# Tuning a nanobody against a Mycobacteriales stress protein

The starting design is a 118-residue nanobody with no dependable modelled position on its target, a stress protein from Mycobacteriales. All structures and binding changes here are computed, not measured.

Target: MSFTHVVTFKWDEQGVDESAVTTTLMTLVRSLTGVDFYQCGPDADLAQGNWDYAVIGVFATRDDFIAYRDHPEHRRILADLIVPYLADKTVVQIAT

Starting nanobody: EVQLVESGGGLVQPGRSLTLSCAASGFTLGGFRNGWYRQAPGKQRELVAAIEGGSTEYADSVKGRFTISRDNAKNSIYLQMNSLRPEDTALYYCARERRTPSRFRRVWGQGTQVTVSS

Computed backbone of the complex, before any changes:
Amino acid sequence: MSFTHVVTFKWDEQGVDESAVTTTLMTLVRSLTGVDFYQCGPDADLAQGNWDYAVIGVFATRDDFIAYRDHPEHRRILADLIVPYLADKTVVQIAT
Amino acid sequence: EVQLVESGGGLVQPGRSLTLSCAASGFTLGGFRNGWYRQAPGKQRELVAAIEGGSTEYADSVKGRFTISRDNAKNSIYLQMNSLRPEDTALYYCARERRTPSRFRRVWGQGTQVTVSS
Repeated sequence: MSFTHVVTFKWDEQGVDESAVTTTLMTLVRSLTGVDFYQCGPDADLAQGNWDYAVIGVFATRDDFIAYRDHPEHRRILADLIVPYLADKTVVQIAT
Repeated sequence: EVQLVESGGGLVQPGRSLTLSCAASGFTLGGFRNGWYRQAPGKQRELVAAIEGGSTEYADSVKGRFTISRDNAKNSIYLQMNSLRPEDTALYYCARERRTPSRFRRVWGQGTQVTVSS
């Protein structure tokens, strides 16, 4: 049983530090034992209209996803590095 | 198929030693971070020891007592556990981690039980 979390971000015109977003998210997930796969990064710029940044995470259970979501460092990354620069986001979550 | 298979667990008295083994099939352990983790009842799974490119890392609670090693020819890692204590009782898992700056993947074994009890 796994829990897949997919997010895309669209940035506003402010200067988001995508490298810091990537580095801090990867550092966090490395410290968590409930994460089986994680990938994040900026769009590859192959089509007009693409959104700017994506996160894909696969968690061993729903509770492992919740632990990630509610983790103090995840909240800090969102508050400090993402939300101030965010125009919009999309979220889909799949349980299998 | 990609698999990690742990062995060597059992019931032992405090102060005794055990060696855990983890054999990989379907992929190579060399060149990646490999580790031993443990999960005691009611606790989160925690890192015990890791090995990556010749460097080793240990949890504070096991430093000086446990030793991780890797044999690339046998595609295996080992955990030598000396001076075992009741608090070392846990299900021990082997893992391999593949990572880039933006991607992380971890493969787990099924676990082997270590019980330290009189």

Numbering runs sequentially along each chain, not by an antibody scheme. Each design applies swaps to the current lead, initially the starting nanobody.

## 1. E52K

Is predicted binding better after E52K, or not?

Result: Not. It's worse. The swap reverses a charge in the CDR2 binding loop, but neither version docks reliably, so contacts offer no explanation.

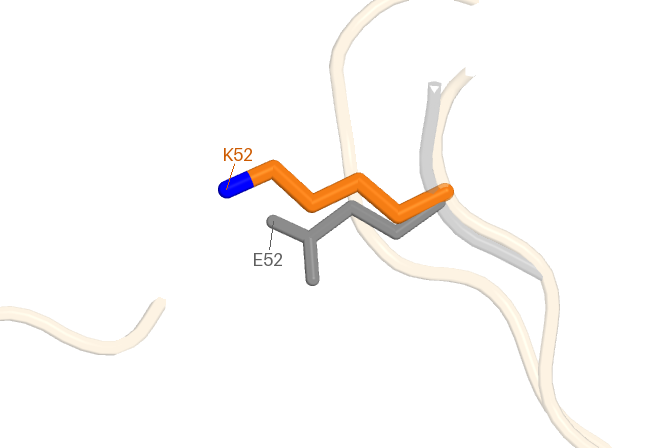
E52K, with the old binder overlaid on the new pose and no target residue near enough to draw; close-ups show old side chains gray, new ones orange and target residues blue. Throughout, dashed lines are the polar contacts of just the one model drawn; the text follows the consensus of the predictions, so the two can differ.

## 2. R33H and R106K

What do R33H and R106K do to predicted affinity?

Result: They lower it. Arginines in CDR1 and CDR3 give way to side chains with fewer hydrogen-bond donors. The binder's placement stays uncertain, as does the cause.

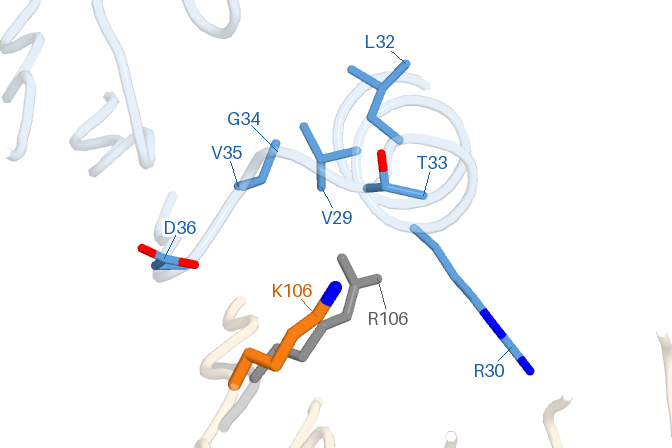
R106K near target Leu32, Thr33 and Asp36.

## 3. R103L and F104W

Is the R103L, F104W design expected to outperform the current lead?

Result: No, it underperforms. CDR3 loses a charge and gains a larger aromatic group without settling onto the target. Neither swap can be blamed individually.

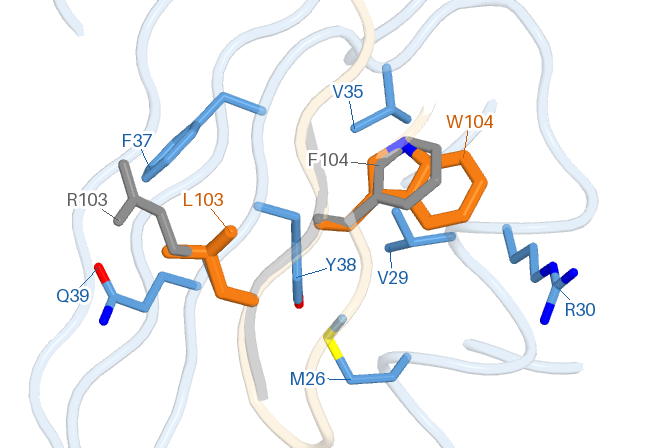
F104W and R103L near target Val35, Phe37 and Tyr38.

## 4. F104G

How does F104G fare against the current lead in modelled binding?

Result: It fares worse. Glycine removes a ring and may loosen CDR3, but there is no trustworthy interface to confirm this.

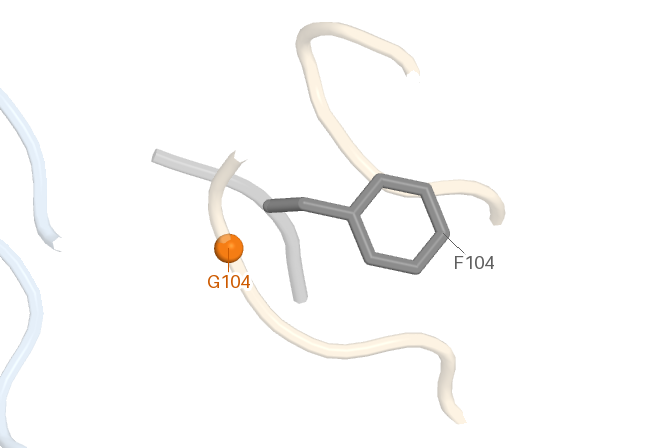
F104G, with the old binder overlaid on the new pose and no target residue in drawing range.

## 5. F104L

How would you describe the predicted impact of F104L?

Result: Negative. Leucine keeps this CDR3 position hydrophobic but lacks the ring. Alongside F104G, this hints at a preference for phenylalanine, though placement remains unresolved.

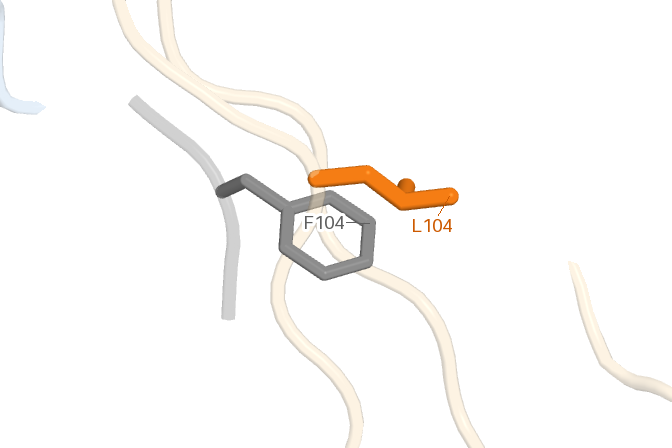
F104L, with the old binder overlaid on the new pose and no target residue close enough to show.

## 6. P101V and S102F

With P101V and S102F, is the binder predicted to hold on as well as before?

Result: Yes, and even better. This becomes the current lead, and a well-defined pose appears. In CDR3, Phe102 rests against target Thr22 and Gly41 and forms a backbone-to-backbone hydrogen bond with Cys40 on a target strand. Binder Val101 only grazes Thr22 and Met26 on the target's helix.

The ring may supply packing that serine cannot, while removing proline may free the loop to align with the strand. Their contributions cannot be separated.

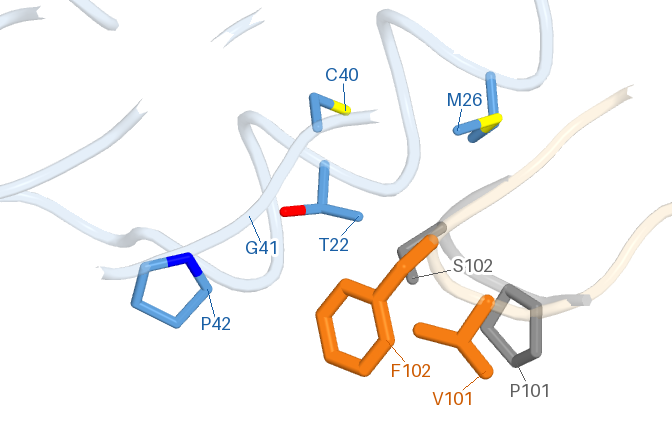
S102F and P101V near target Thr22, Met26, Cys40 and Gly41.

## 7. F104M

Is computed binding better after F104M, or not?

Result: Not. It's far worse. In the current lead, Phe104 lies against target Arg30 and Val35 and pairs its backbone with target Tyr38. With methionine, the defined pose disappears, suggesting that a flexible chain cannot replace this rigid anchor.

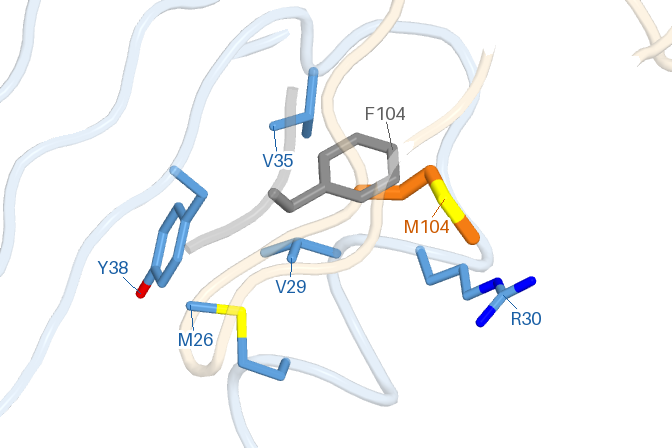
F104M overlaid on the earlier pose, near target Arg30, Val35 and Tyr38.

## 8. R103L

What does R103L do to modelled affinity?

Result: It raises it, and the swap joins the current lead. Leucine keeps this CDR3 position's packing against target Phe37 and Gln39 but gives up arginine's hydrogen bond to Gln39. A compact hydrophobic group plausibly suits the Phe37 ring.

Elsewhere, binder Thr100 gains a backbone hydrogen bond to target Arg30, and binder Arg33 no longer crowds that positive charge. Binder Glu52 loses its salt bridge to Arg30, and binder Arg45 its backbone hydrogen bond to target Thr33. Design 3 also contains R103L, so a losing pair can include a swap that helps in another setting.

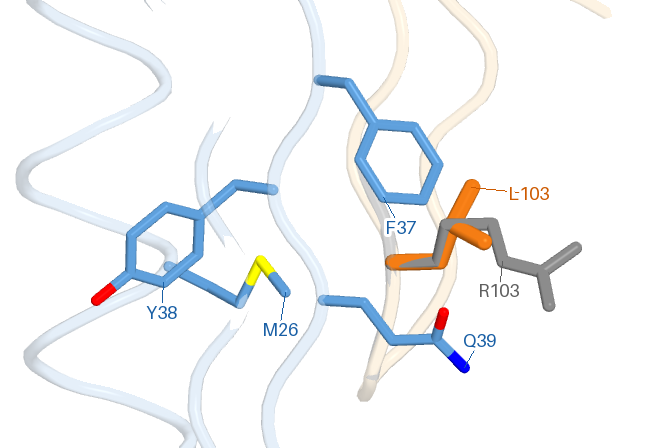
R103L near target Phe37 and Gln39.

## 9. F102V and R106H

Is the F102V, R106H design predicted to outperform the current lead?

Result: No, it falls far short and no longer docks convincingly. Valine removes the ring lying against target Thr22 and Gly41. Histidine probably lacks the reach of binder Arg106, which hydrogen-bonds to the backbone of target loop residues Leu32, Thr33 and Val35 while pairing its own backbone with Asp36. Either CDR3 swap could be responsible.

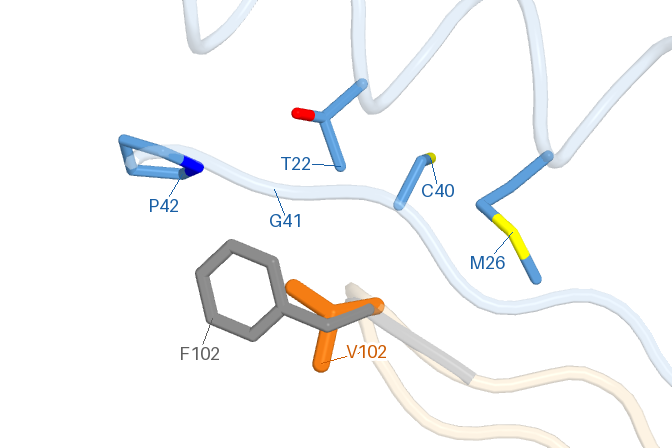
F102V near target Thr22, Cys40 and Gly41.

## 10. L103Y

How is L103Y expected to fare against the current lead?

Result: It fares worse. Tyrosine meets target Phe37 and Gln39, as leucine does. However, binder Thr100 loses its bond to target Arg30, and binder Arg33 again approaches that like charge. The larger side chain may shift how the binder sits.

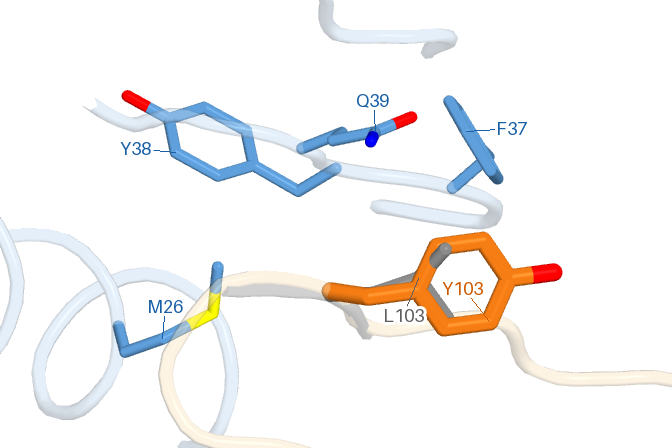
L103Y near target Phe37 and Gln39.

## 11. F102M and F104R

How would you describe the computed impact of F102M with F104R?

Result: Strongly negative. Both CDR3 rings that press against the target are gone, and no reliable pose remains. Arginine at 104 would also bring positive charge near target Arg30, a plausible but unisolated cause.

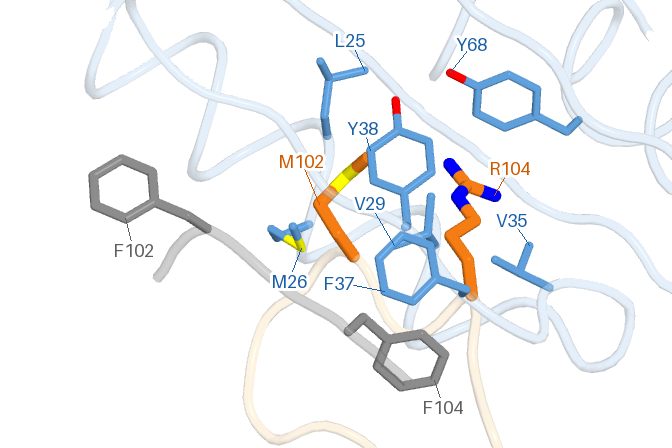
F104R and F102M overlaid on the earlier pose, near target Met26, Val29 and Tyr38.

## 12. R99E and F102N

With R99E and F102N, is the binder expected to hold on as well as before?

Result: Yes, about as well, and the current lead stays. In CDR3, Glu99 keeps arginine's packing against target Arg30 and replaces repulsion with a salt bridge. Asn102 loses the ring's packing, but retains the backbone pairing with target Cys40 and adds a hydrogen bond to that backbone.

Binder Thr100 loses its bond to Arg30, and binder Phe104 its packing there. Gains and losses may cancel.

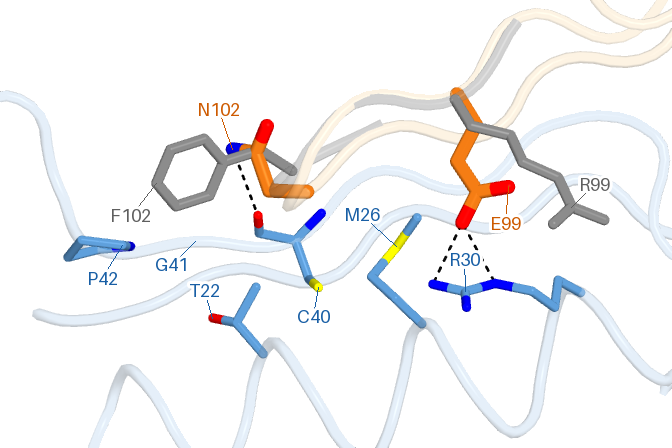
F102N and R99E near target Thr22, Arg30 and Cys40.

## 13. V101E and R105S

Is predicted binding better after V101E and R105S, or not?

Result: Far better, yes. Both CDR3 swaps enter the current lead. Glu101, like valine, only brushes target Thr22 and Met26. Arg105 leans on target Phe37, whereas Ser105 just skims Asp36 and Phe37.

These contacts do not explain so large a gain. Reducing the positive charge of an arginine-rich loop may help, but neither swap is tested alone.

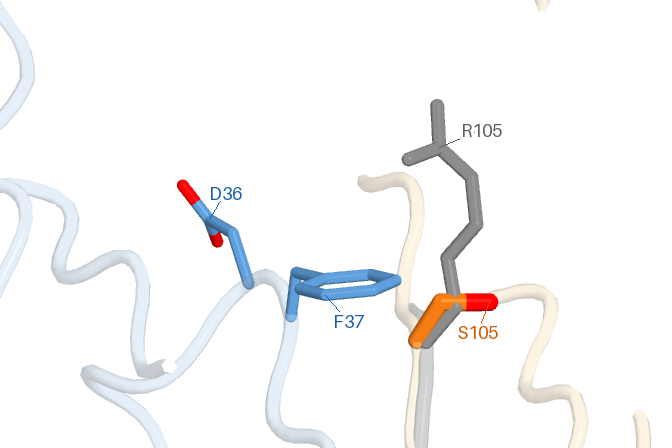
R105S near target Asp36 and Phe37.

## 14. R99Q

What does R99Q do to computed affinity?

Result: It lowers it. Glutamine removes the repulsion with target Arg30, but trades arginine's packing for glancing contact with Met26 and Arg30. Binder Thr100 also loses its hydrogen bond. Those contacts apparently outweigh the cost of neighbouring like charges.

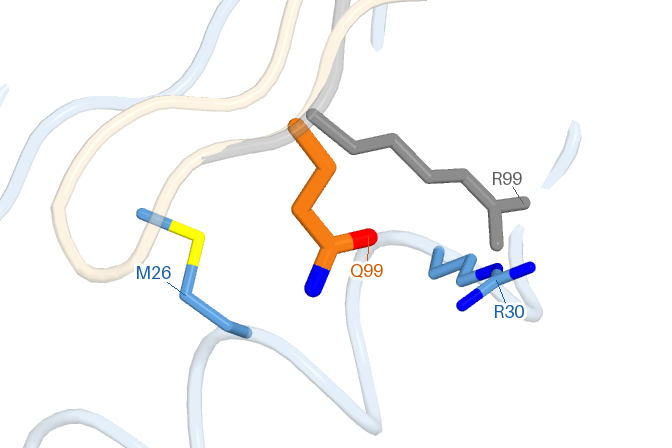
R99Q near target Met26 and Arg30.

## 15. L103I and R106Y

Is the L103I, R106Y design expected to outperform the current lead?

Result: No, it underperforms by a wide margin, and its placement becomes uncertain. Isoleucine changes the branching beside target Phe37, while tyrosine is unlikely to reproduce arginine's bonds to the backbone of target Leu32 and Thr33. Every design replacing Arg106 fares worse, though each carries a second swap.

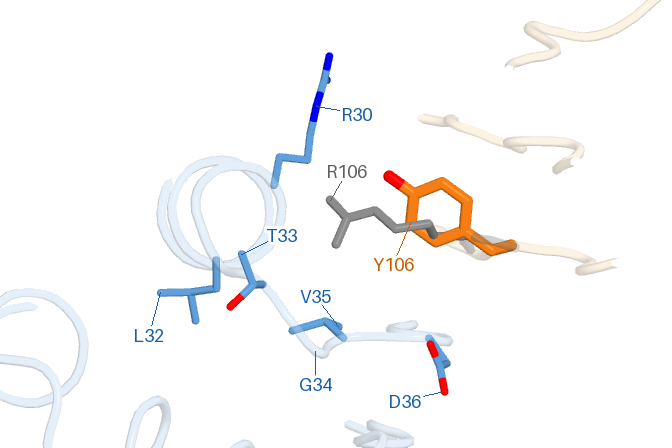
R106Y near target Leu32, Thr33 and Asp36.

## 16. R99A and F104Y

How would you describe the modelled impact of R99A with F104Y?

Result: Negative. Binder Ala99 scarcely reaches target Arg30. Tyr104 keeps the packing against target Val29 and Arg30 and the backbone bond to Tyr38, but loses Val35. Binder Leu103 regains contact with target Gln39. Either the shortened side chain or a hydroxyl in a hydrophobic spot could explain the decline.

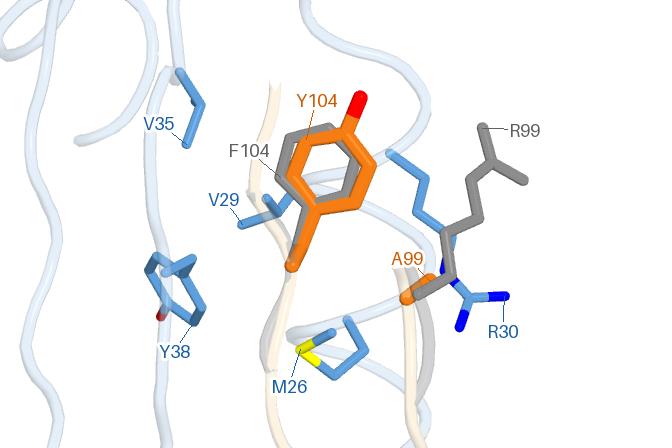
F104Y and R99A near target Val29, Arg30 and Val35.

## What this target wants

Design 13 is the best overall, carrying V101E, S102F, R103L and R105S, with Glu101 standing where the starting proline was. It is predicted to bind far better than the start.

Final nanobody: EVQLVESGGGLVQPGRSLTLSCAASGFTLGGFRNGWYRQAPGKQRELVAAIEGGSTEYADSVKGRFTISRDNAKNSIYLQMNSLRPEDTALYYCARERRTEFLFSRVWGQGTQVTVSS

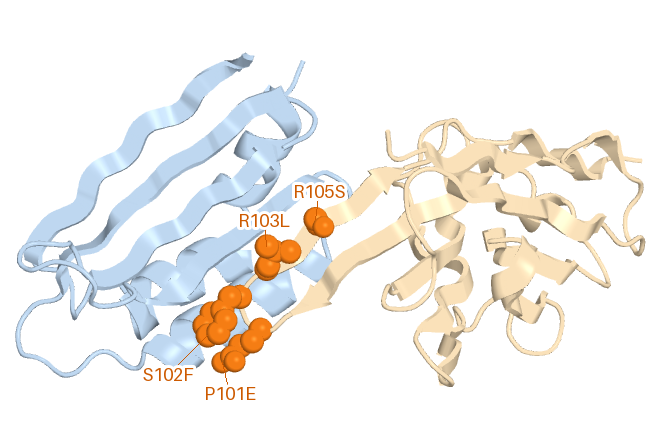
The final complex, with the target pale blue, the binder pale orange and side chains that differ from the start as orange spheres.

The predictions favor a CDR3 lying along the target's strand, with binder positions 102, 104 and 106 pairing backbones with target Cys40, Tyr38 and Asp36. Binder framework residues Tyr37, Arg45 and Trp108 gather against target Thr33.

The clearest preferences are phenylalanine at 104, against target Val29, Arg30 and Val35, and leucine at 103, against Phe37. Position 99 seems to need a side chain that packs against target Arg30. Paired swaps support arginine at 106 for bonding to the target's loop, glutamate at 101 with serine at 105, and phenylalanine at 102, although asparagine is tolerated there alongside Glu99.

The predictions discourage replacing Phe104 or Arg106, putting arginine or tyrosine at 103, and removing the charge at 99 at the expense of its packing.